# A minibinder against a Thermoproteaceae nucleotidyltransferase family protein

The target is a nucleotidyltransferase family protein from Thermoproteaceae, or possibly one domain of it, and the binder is a helical protein of 85 residues.

Target sequence: MRRYYQLDEARELEAFREIASTMPQIVEALEAKLPGDPCIDDVGRLREVFERHGVVYAVVFGSVAKKGCGRDLDLAVKFTRPVGLWDLAGFAADVAEALGLDYGQVDVVDIDTAPPGVLLSILEGVPVYNEERAREDLARRYIELLDVGEAWHAAQQRLARRRGRA

Starting binder: MKKKSMSEREAFRLESFLHIISKRAEKSGDKPKIDPKKVRAVIQKAKKEKKSPKEALKEVYDLAKEDGALTPELEEEFEELLEEL

A model of the two together, with the target as the first chain:
Amino acid sequence: MRRYYQLDEARELEAFREIASTMPQIVEALEAKLPGDPCIDDVGRLREVFERHGVVYAVVFGSVAKKGCGRDLDLAVKFTRPVGLWDLAGFAADVAEALGLDYGQVDVVDIDTAPPGVLLSILEGVPVYNEERAREDLARRYIELLDVGEAWHAAQQRLARRRGRA
Amino acid sequence: MKKKSMSEREAFRLESFLHIISKRAEKSGDKPKIDPKKVRAVIQKAKKEKKSPKEALKEVYDLAKEDGALTPELEEEFEELLEEL
Repeated sequence: MRRYYQLDEARELEAFREIASTMPQIVEALEAKLPGDPCIDDVGRLREVFERHGVVYAVVFGSVAKKGCGRDLDLAVKFTRPVGLWDLAGFAADVAEALGLDYGQVDVVDIDTAPPGVLLSILEGVPVYNEERAREDLARRYIELLDVGEAWHAAQQRLARRRGRA
Repeated sequence: MKKKSMSEREAFRLESFLHIISKRAEKSGDKPKIDPKKVRAVIQKAKKEKKSPKEALKEVYDLAKEDGALTPELEEEFEELLEEL
């Protein structure tokens, strides 16, 4: 079973990477052996997991999306149908297993139930599965967020005009 | 009912389930967290004793009840899952 990575070990990993930058053949070996940190390039290994769980598209967000690697994998997915927490847990477990991560390193989000603040973070993420479909659907969701905000502002302006017409 | 011992994958899925629930409880800010050390010990013991996932989940549920860590929403989630398993 894979050991859980602790945050205080991040300094040790950074020191290894700095030293390895001067020895290219060791860099290649260390990158293959640097344990515990999910990287965006690893997500290609999830194709079978996505297919098995009925994933329509997937987006990596958070620090892995911004920096290429991070301590935790933030993964947003759209499922073909509504899923419960046990199904979501099964998906998260299979993601962690496929990538050799601890369960605490995988944070999954169902796009259809994500709060608006989380959805905005997902919109800034990197599509990694069915990317064209992801971009289309996320663009639609963004426009819908803007339309709701515009309708709210228009309603407030109408109420203000009614009161100001006196 | 056919008894089936908990596999490594099922134990991992149960840990992932509890991680998701724990993160949601943290966001609510209402209740003390289910103690992850106690949960892990229960799951590992259940695996060693070849208990089913349902039996392992019941033990975690009972532990969380004793510690006062359950909201009504979490109770419903546990009970629905126990029925499913």

The site centers on the target helix running from Leu85 to Glu97, together with nearby Tyr103 and the strand bearing Asp107. The binder's first helix lies across this surface, supported by its second and fourth.

All structures are modelled, and each effect on binding is a computational judgment of the predicted interface, not a measurement. Every mutant is made from, and compared with, the best design so far, called the parent. Mutations are always in the binder.

## 1. Glu15Met

Glu15Met is predicted to bind better and becomes the parent. Both side chains lie against target Tyr103, but methionine offers the ring a nonpolar partner without a charge to desolvate, which may explain the gain. Binder Phe17 loses contact with target Ala89.

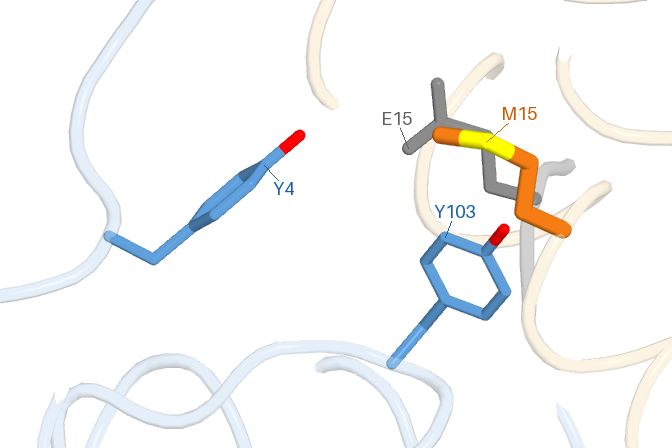
Glu15Met near target Tyr4 and Tyr103, with the old side chain gray, the new one orange and target residues blue. Only one of the repeated predictions is pictured each time, with dashes for its possible hydrogen bonds; the text follows the consensus of the predictions, so the two can differ.

## 2. Arg13Phe + Glu77Gln

This mutant brings a large predicted loss and is discarded. In the parent, Arg13 hydrogen-bonds to the backbone of target Trp86, pairs with Asp87 and rests on Trp86, Ala89 and Gly90, while Glu77 touches target Leu85. The mutant cannot be placed reliably. Phenylalanine can make neither of arginine's polar bonds, a plausible cause, though Gln77 may contribute.

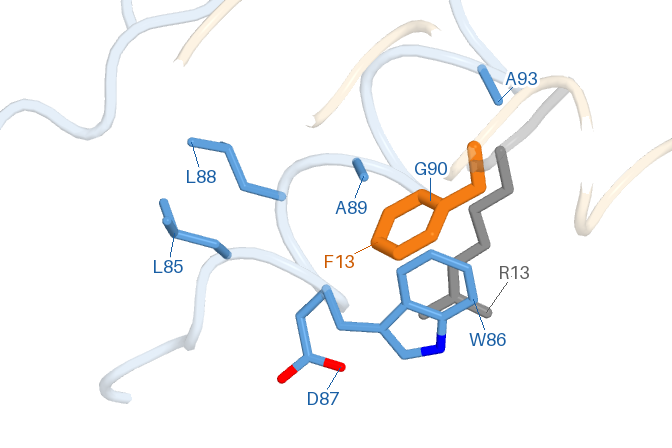
Arg13Phe, overlaid on the parent's pose, near target Trp86, Asp87, Ala89 and Gly90.

## 3. His19Met + Leu81Gln

Predicted binding is sharply reduced, so the parent stays. Met19 keeps histidine's contact with target Tyr103 but loses both the contact with Gly104 and the hydrogen bond to Asp107. Gln81 still meets target Trp86, now setting a polar amide against the indole. Either change could be costly.

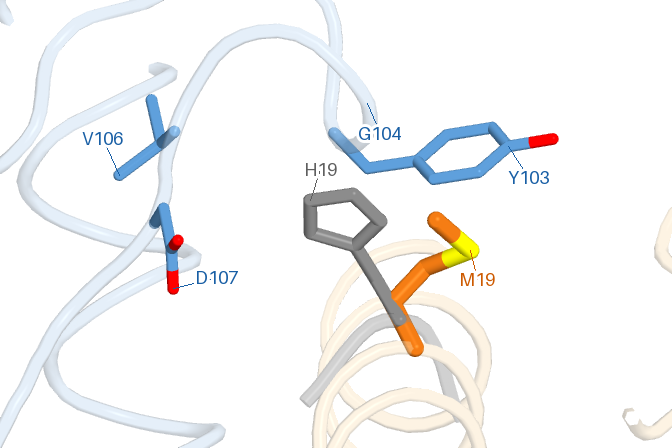
His19Met beside target Tyr103, Gly104, Val106 and Asp107.

## 4. Ile21Leu + Leu81Met

The pair is predicted to be beneficial and is carried forward. Position 21 only grazes target Leu85 before and after, and position 81 stays against Trp86. Flexible methionine may fit the indole more comfortably, but the contacts do not explain the gain.

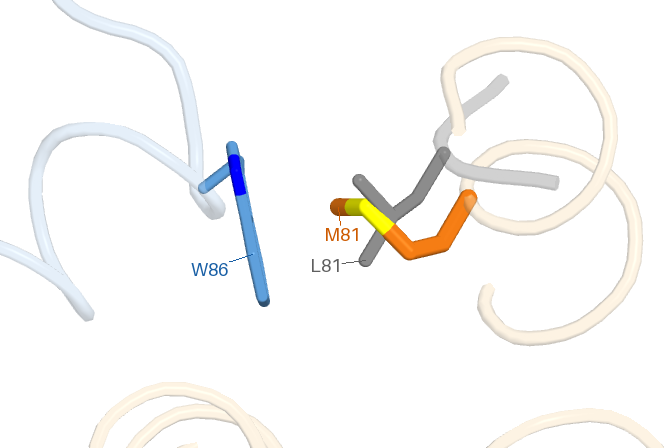
Leu81Met beside target Trp86.

## 5. Arg13Ile + Arg24Phe

The mutant ranks far worse and is dropped. No dependable pose emerges. Isoleucine cannot reproduce Arg13's bonds to target Asp87 and the Trp86 backbone, and phenylalanine replaces an arginine that lay against target Leu85. The result echoes mutant 2, again without isolating position 13.

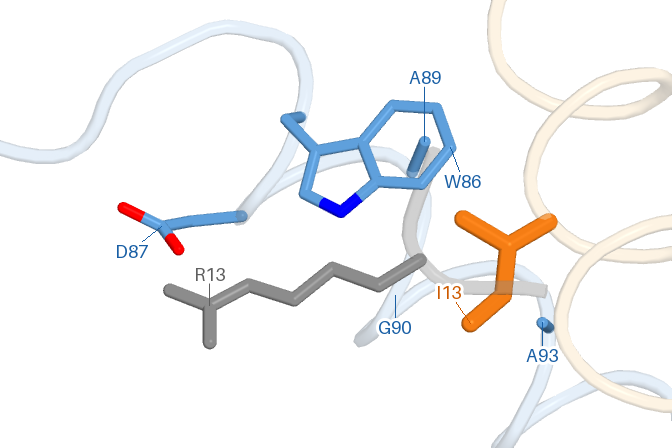
Arg13Ile near target Trp86, Asp87, Ala89 and Gly90.

## 6. Lys27Arg + Glu77Lys

Predicted binding is improved, making this the new parent. Where Lys27 only brushed target Val118, arginine settles against it and forms a salt bridge with Asp107. Lys77 firms up a marginal contact with target Leu85.

Binder Ile20 also gains target Val108, and Lys23 meets Asp107, while His19 gives up its hydrogen bond to that aspartate. The guanidinium's reach toward an acidic patch may help, but the two mutations share the credit.

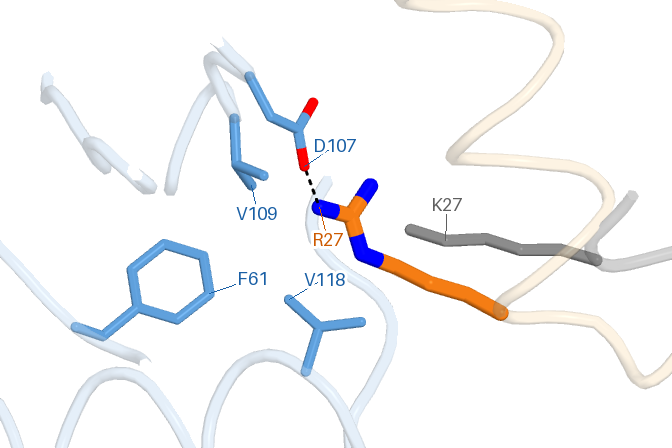
Lys27Arg among target Phe61, Asp107, Val109 and Val118.

## 7. Met81Leu + Glu84Ala

These mutations are predicted to be strongly deleterious and are rejected. Met81 by now spans target Leu85 and Trp86, whereas leucine reaches only Trp86. Ala84 loses glutamate's faint contact with Trp86, and binder Arg27 leaves target Val118. In keeping with mutant 4, methionine's longer, unbranched chain may suit position 81.

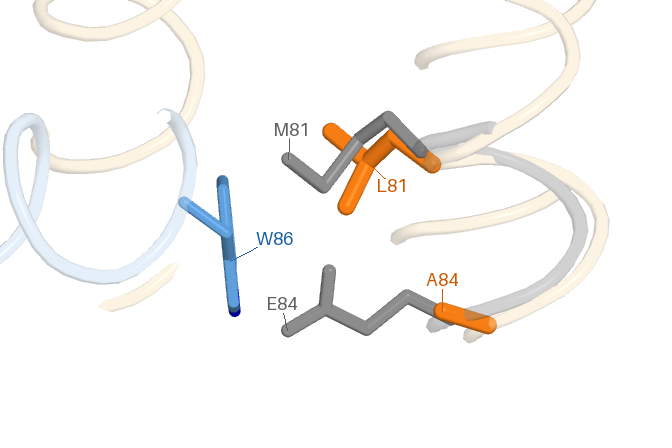
Met81Leu + Glu84Ala near target Trp86, with the parent overlaid on the new pose.

## 8. Glu8Lys + Phe17Leu

This combination is predicted to bind much worse and is not kept. Position 8 has no lasting target contact in either form. Leu17 retains target Leu85 and Trp86 and adds Ala89, while binder Leu21 gains target Leu85 and Arg27 pairs with Asp74. These additions leave the loss unexplained, though the aromatic ring or the charge reversal may matter.

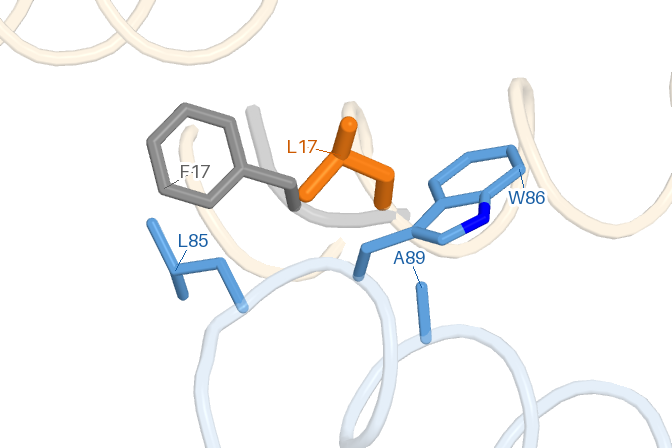
Phe17Leu beside target Leu85, Trp86 and Ala89.

## 9. Ile20Tyr + Leu21Phe

A large predicted loss leaves the parent in place. Ile20 nestles among target Leu88, Ala89 and Val108, but tyrosine only skims Leu88, Asp107 and Val108, suggesting that it is too bulky to seat there. Binder Phe17 also loses target Trp86. New contacts do not compensate, including those of Phe21 and Glu84 with target Leu85 and of Arg27 with Asp74.

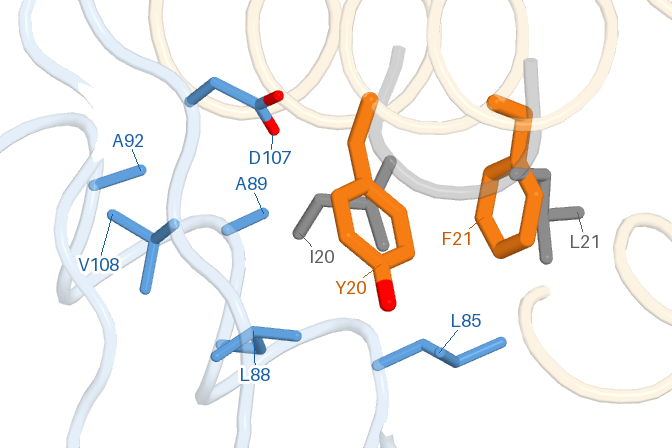
Ile20Tyr + Leu21Phe near target Leu85, Leu88, Ala89 and Val108.

## 10. Leu14Ile + Arg27Leu

The mutant ranks far below the parent and is set aside. Ile14 remains on target Trp86 and Leu27 on Val118, but the salt bridge to Asp107 disappears, and binder His19 resumes its hydrogen bond there. The missing charge is a likely cause, although isoleucine's poorer helix propensity could also count.

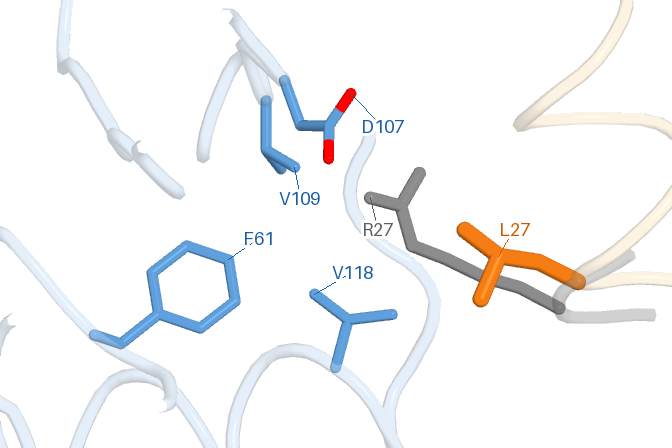
Arg27Leu among target Phe61, Asp107, Val109 and Val118.

## 11. Lys23Arg + Arg40Asn

Predicted binding is essentially unchanged, and the parent is retained. Lys23 merely lay against target Asp107, whereas arginine forms salt bridges with both Asp74 and Asp107, and binder Arg27 also reaches Asp74. Asn40, however, loses arginine's salt bridge to target Asp102 and its contact with Tyr103. A gain on one side may cancel a loss on the other.

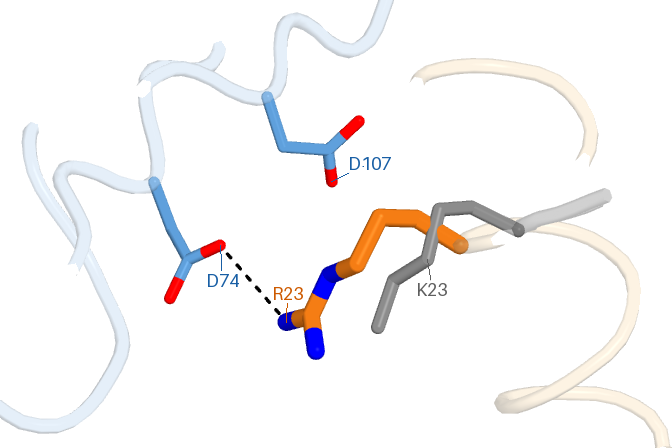
Lys23Arg beside target Asp74 and Asp107.

## 12. Phe17Ala + Glu84Arg

The pair is predicted to be deleterious and is discarded. Ala17 keeps target Leu85 but no longer reaches Trp86, and Arg84 has no stable contact. The binder shifts, bringing Ile20 and Leu21 onto target Leu85 and pairing Lys23 with Asp107, while Met81 leaves that leucine and Arg40 leaves Asp102 and Tyr103. Removing the ring may allow this rearrangement.

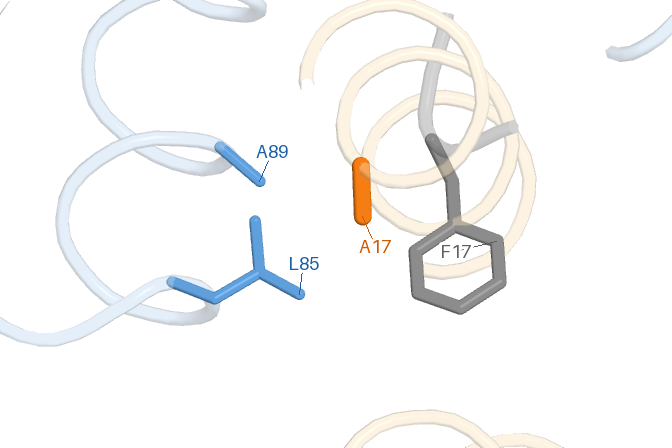
Phe17Ala near target Leu85 and Ala89, with the parent overlaid on the new pose.

## 13. Met81Phe

Met81Phe alone produces a large predicted loss, so methionine stays. Phenylalanine touches target Trp86 but not Leu85, and the binder moves. Its Arg27 loses the salt bridge to target Asp107, although His19 bonds there and Phe17 regains Ala89. A rigid ring apparently cannot fit where methionine bends.

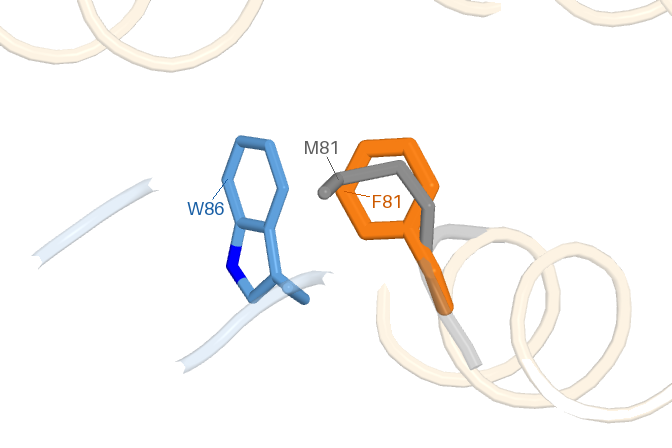
Met81Phe beside target Trp86, with the parent overlaid on the new pose.

## 14. Arg13Val + Ser16Met

This mutant is predicted to bind far worse and is dropped. Val13 preserves contact with target Trp86, Ala89 and Gly90 but forfeits the backbone hydrogen bond and the Asp87 salt bridge. Met16 extends beyond serine's contact with target Ala89 to Ala92 and Tyr103, and binder His19 switches backbone partners from Gly104 to Val106. Nonpolar contact seems a poor substitute for Arg13's bonds, though Met16 may also crowd the interface.

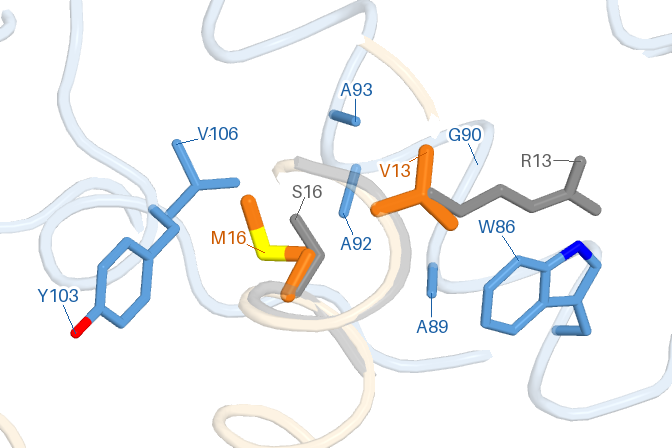
Arg13Val + Ser16Met near target Trp86, Ala89, Ala92 and Tyr103, with the parent overlaid on the new pose.

## 15. Leu14Ile + Ile20Arg

Predicted binding is greatly reduced, and the parent stands. The binding pose becomes uncertain. Arginine would bring a charge into the nonpolar hollow of target Leu88, Ala89 and Val108, which is probably unfavorable. Yet Leu14Ile, at the Trp86 contact, also appeared in mutant 10 and may share responsibility.

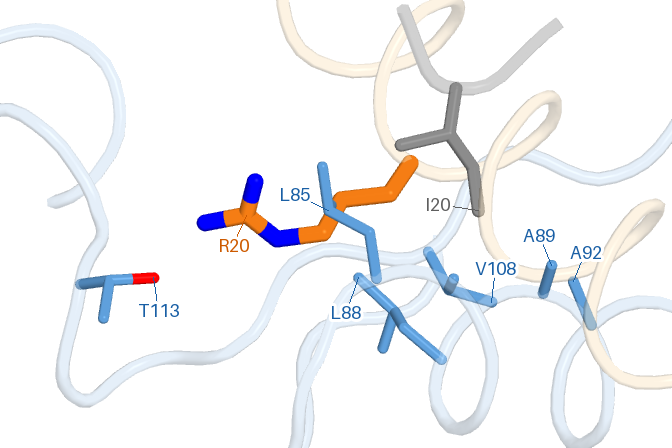
Ile20Arg, overlaid on the parent's pose, near target Leu88, Ala89 and Val108.

## 16. Lys23Arg + Pro53Val

The pair gives a predicted gain and becomes the parent. As in mutant 11, Arg23 bridges target Asp74 and Asp107, and Arg27 gains Asp74, but here binder Arg40 is retained. Val53, in the third helix, adds a contact with target Trp86 that proline lacked. Both the ion pairs and the extra cover for the indole may help.

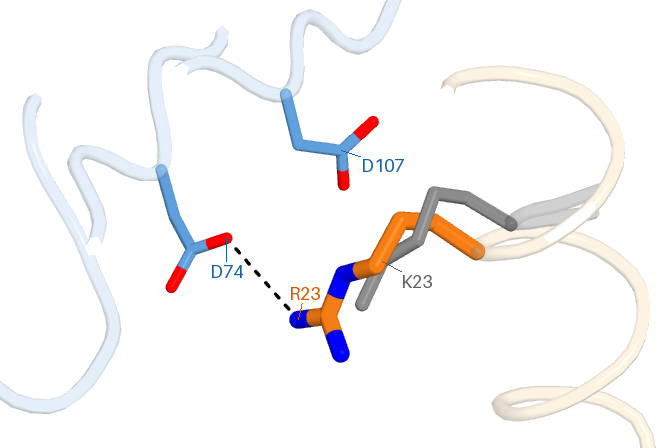
Lys23Arg beside target Asp74 and Asp107.

## 17. Glu8Leu + Arg24Phe

This mutant ranks much worse and is rejected. Position 8 again makes no persistent contact. Phe24 loses arginine's light contacts with target Leu85, Leu88 and Thr113, while binder His19 bonds to Asp107. Such modest changes do not explain the size of the loss, though both mutations may leave hydrophobic groups exposed.

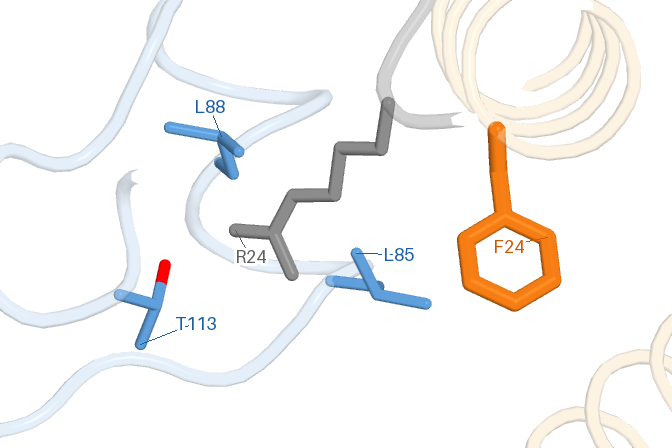
Arg24Phe near target Leu85, Leu88 and Thr113.

## 18. Ile20Leu

Ile20Leu is predicted to bind worse, so isoleucine stays. Leucine keeps target Leu88 and Ala89 but exchanges Val108 for Asp107. The binder shifts, and its Arg27 loses the salt bridge to target Asp74. Because the two side chains are isomers, the hollow appears to select for shape.

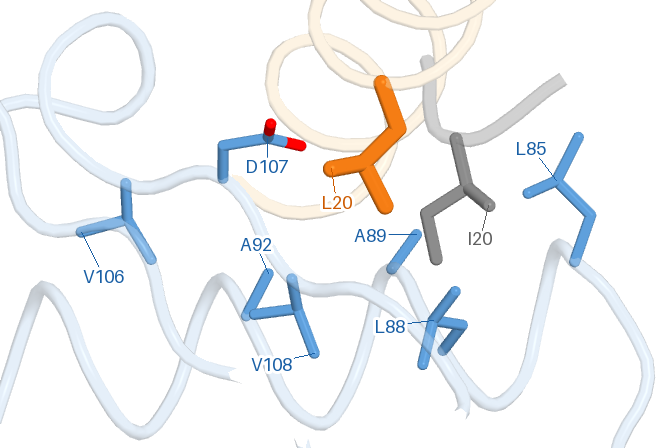
Ile20Leu among target Leu88, Ala89, Asp107 and Val108.

## The final design

Mutant 16 is the best overall. It ranks far better than the starting binder, has a confidently predicted interface, and carries Glu15Met + Ile21Leu + Lys23Arg + Lys27Arg + Pro53Val + Glu77Lys + Leu81Met.

Final binder: MKKKSMSEREAFRLMSFLHILSRRAERSGDKPKIDPKKVRAVIQKAKKEKKSVKEALKEVYDLAKEDGALTPELEEKFEEMLEEL

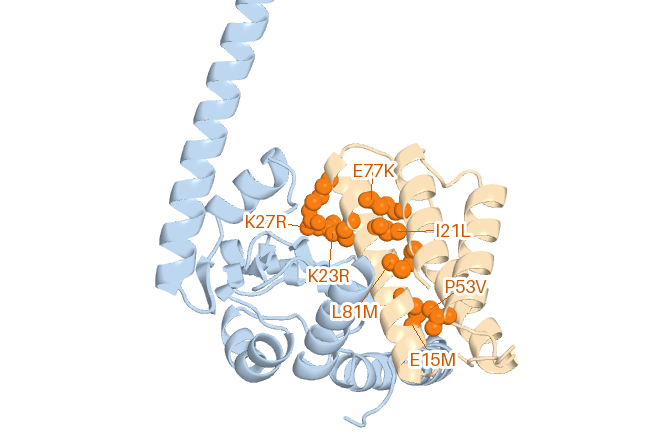
The final complex, with the target pale blue, the binder pale orange and the mutated side chains as orange spheres.

## What the target asks of a binder

The predictions favor a closely fitted nonpolar center. Binder Leu14, Phe17, Val53 and Met81 surround target Trp86, and Ile20 fills the hollow at Leu88, Ala89 and Val108. Binder Phe12 and Met15 lie against target Tyr103, with His19 bonding to the neighboring Gly104 backbone. Single mutations support methionine at 15 and 81 and isoleucine at 20, while the other preferences rest on paired mutations or modelled contacts.

Around this center, the predictions favor arginines facing the target's acids. Binder Arg13 engages Asp87 and the Trp86 backbone, Arg23 and Arg27 share Asp74 and Asp107, Arg40 meets Asp102, and Arg9 meets Asp94.

They disfavor hydrophobic replacements at binder positions 13, 24 and 27, smaller residues at 17, tyrosine, arginine or even leucine at 20, and phenylalanine at 81. Added contacts seem to help only when the existing fit and ion pairs survive.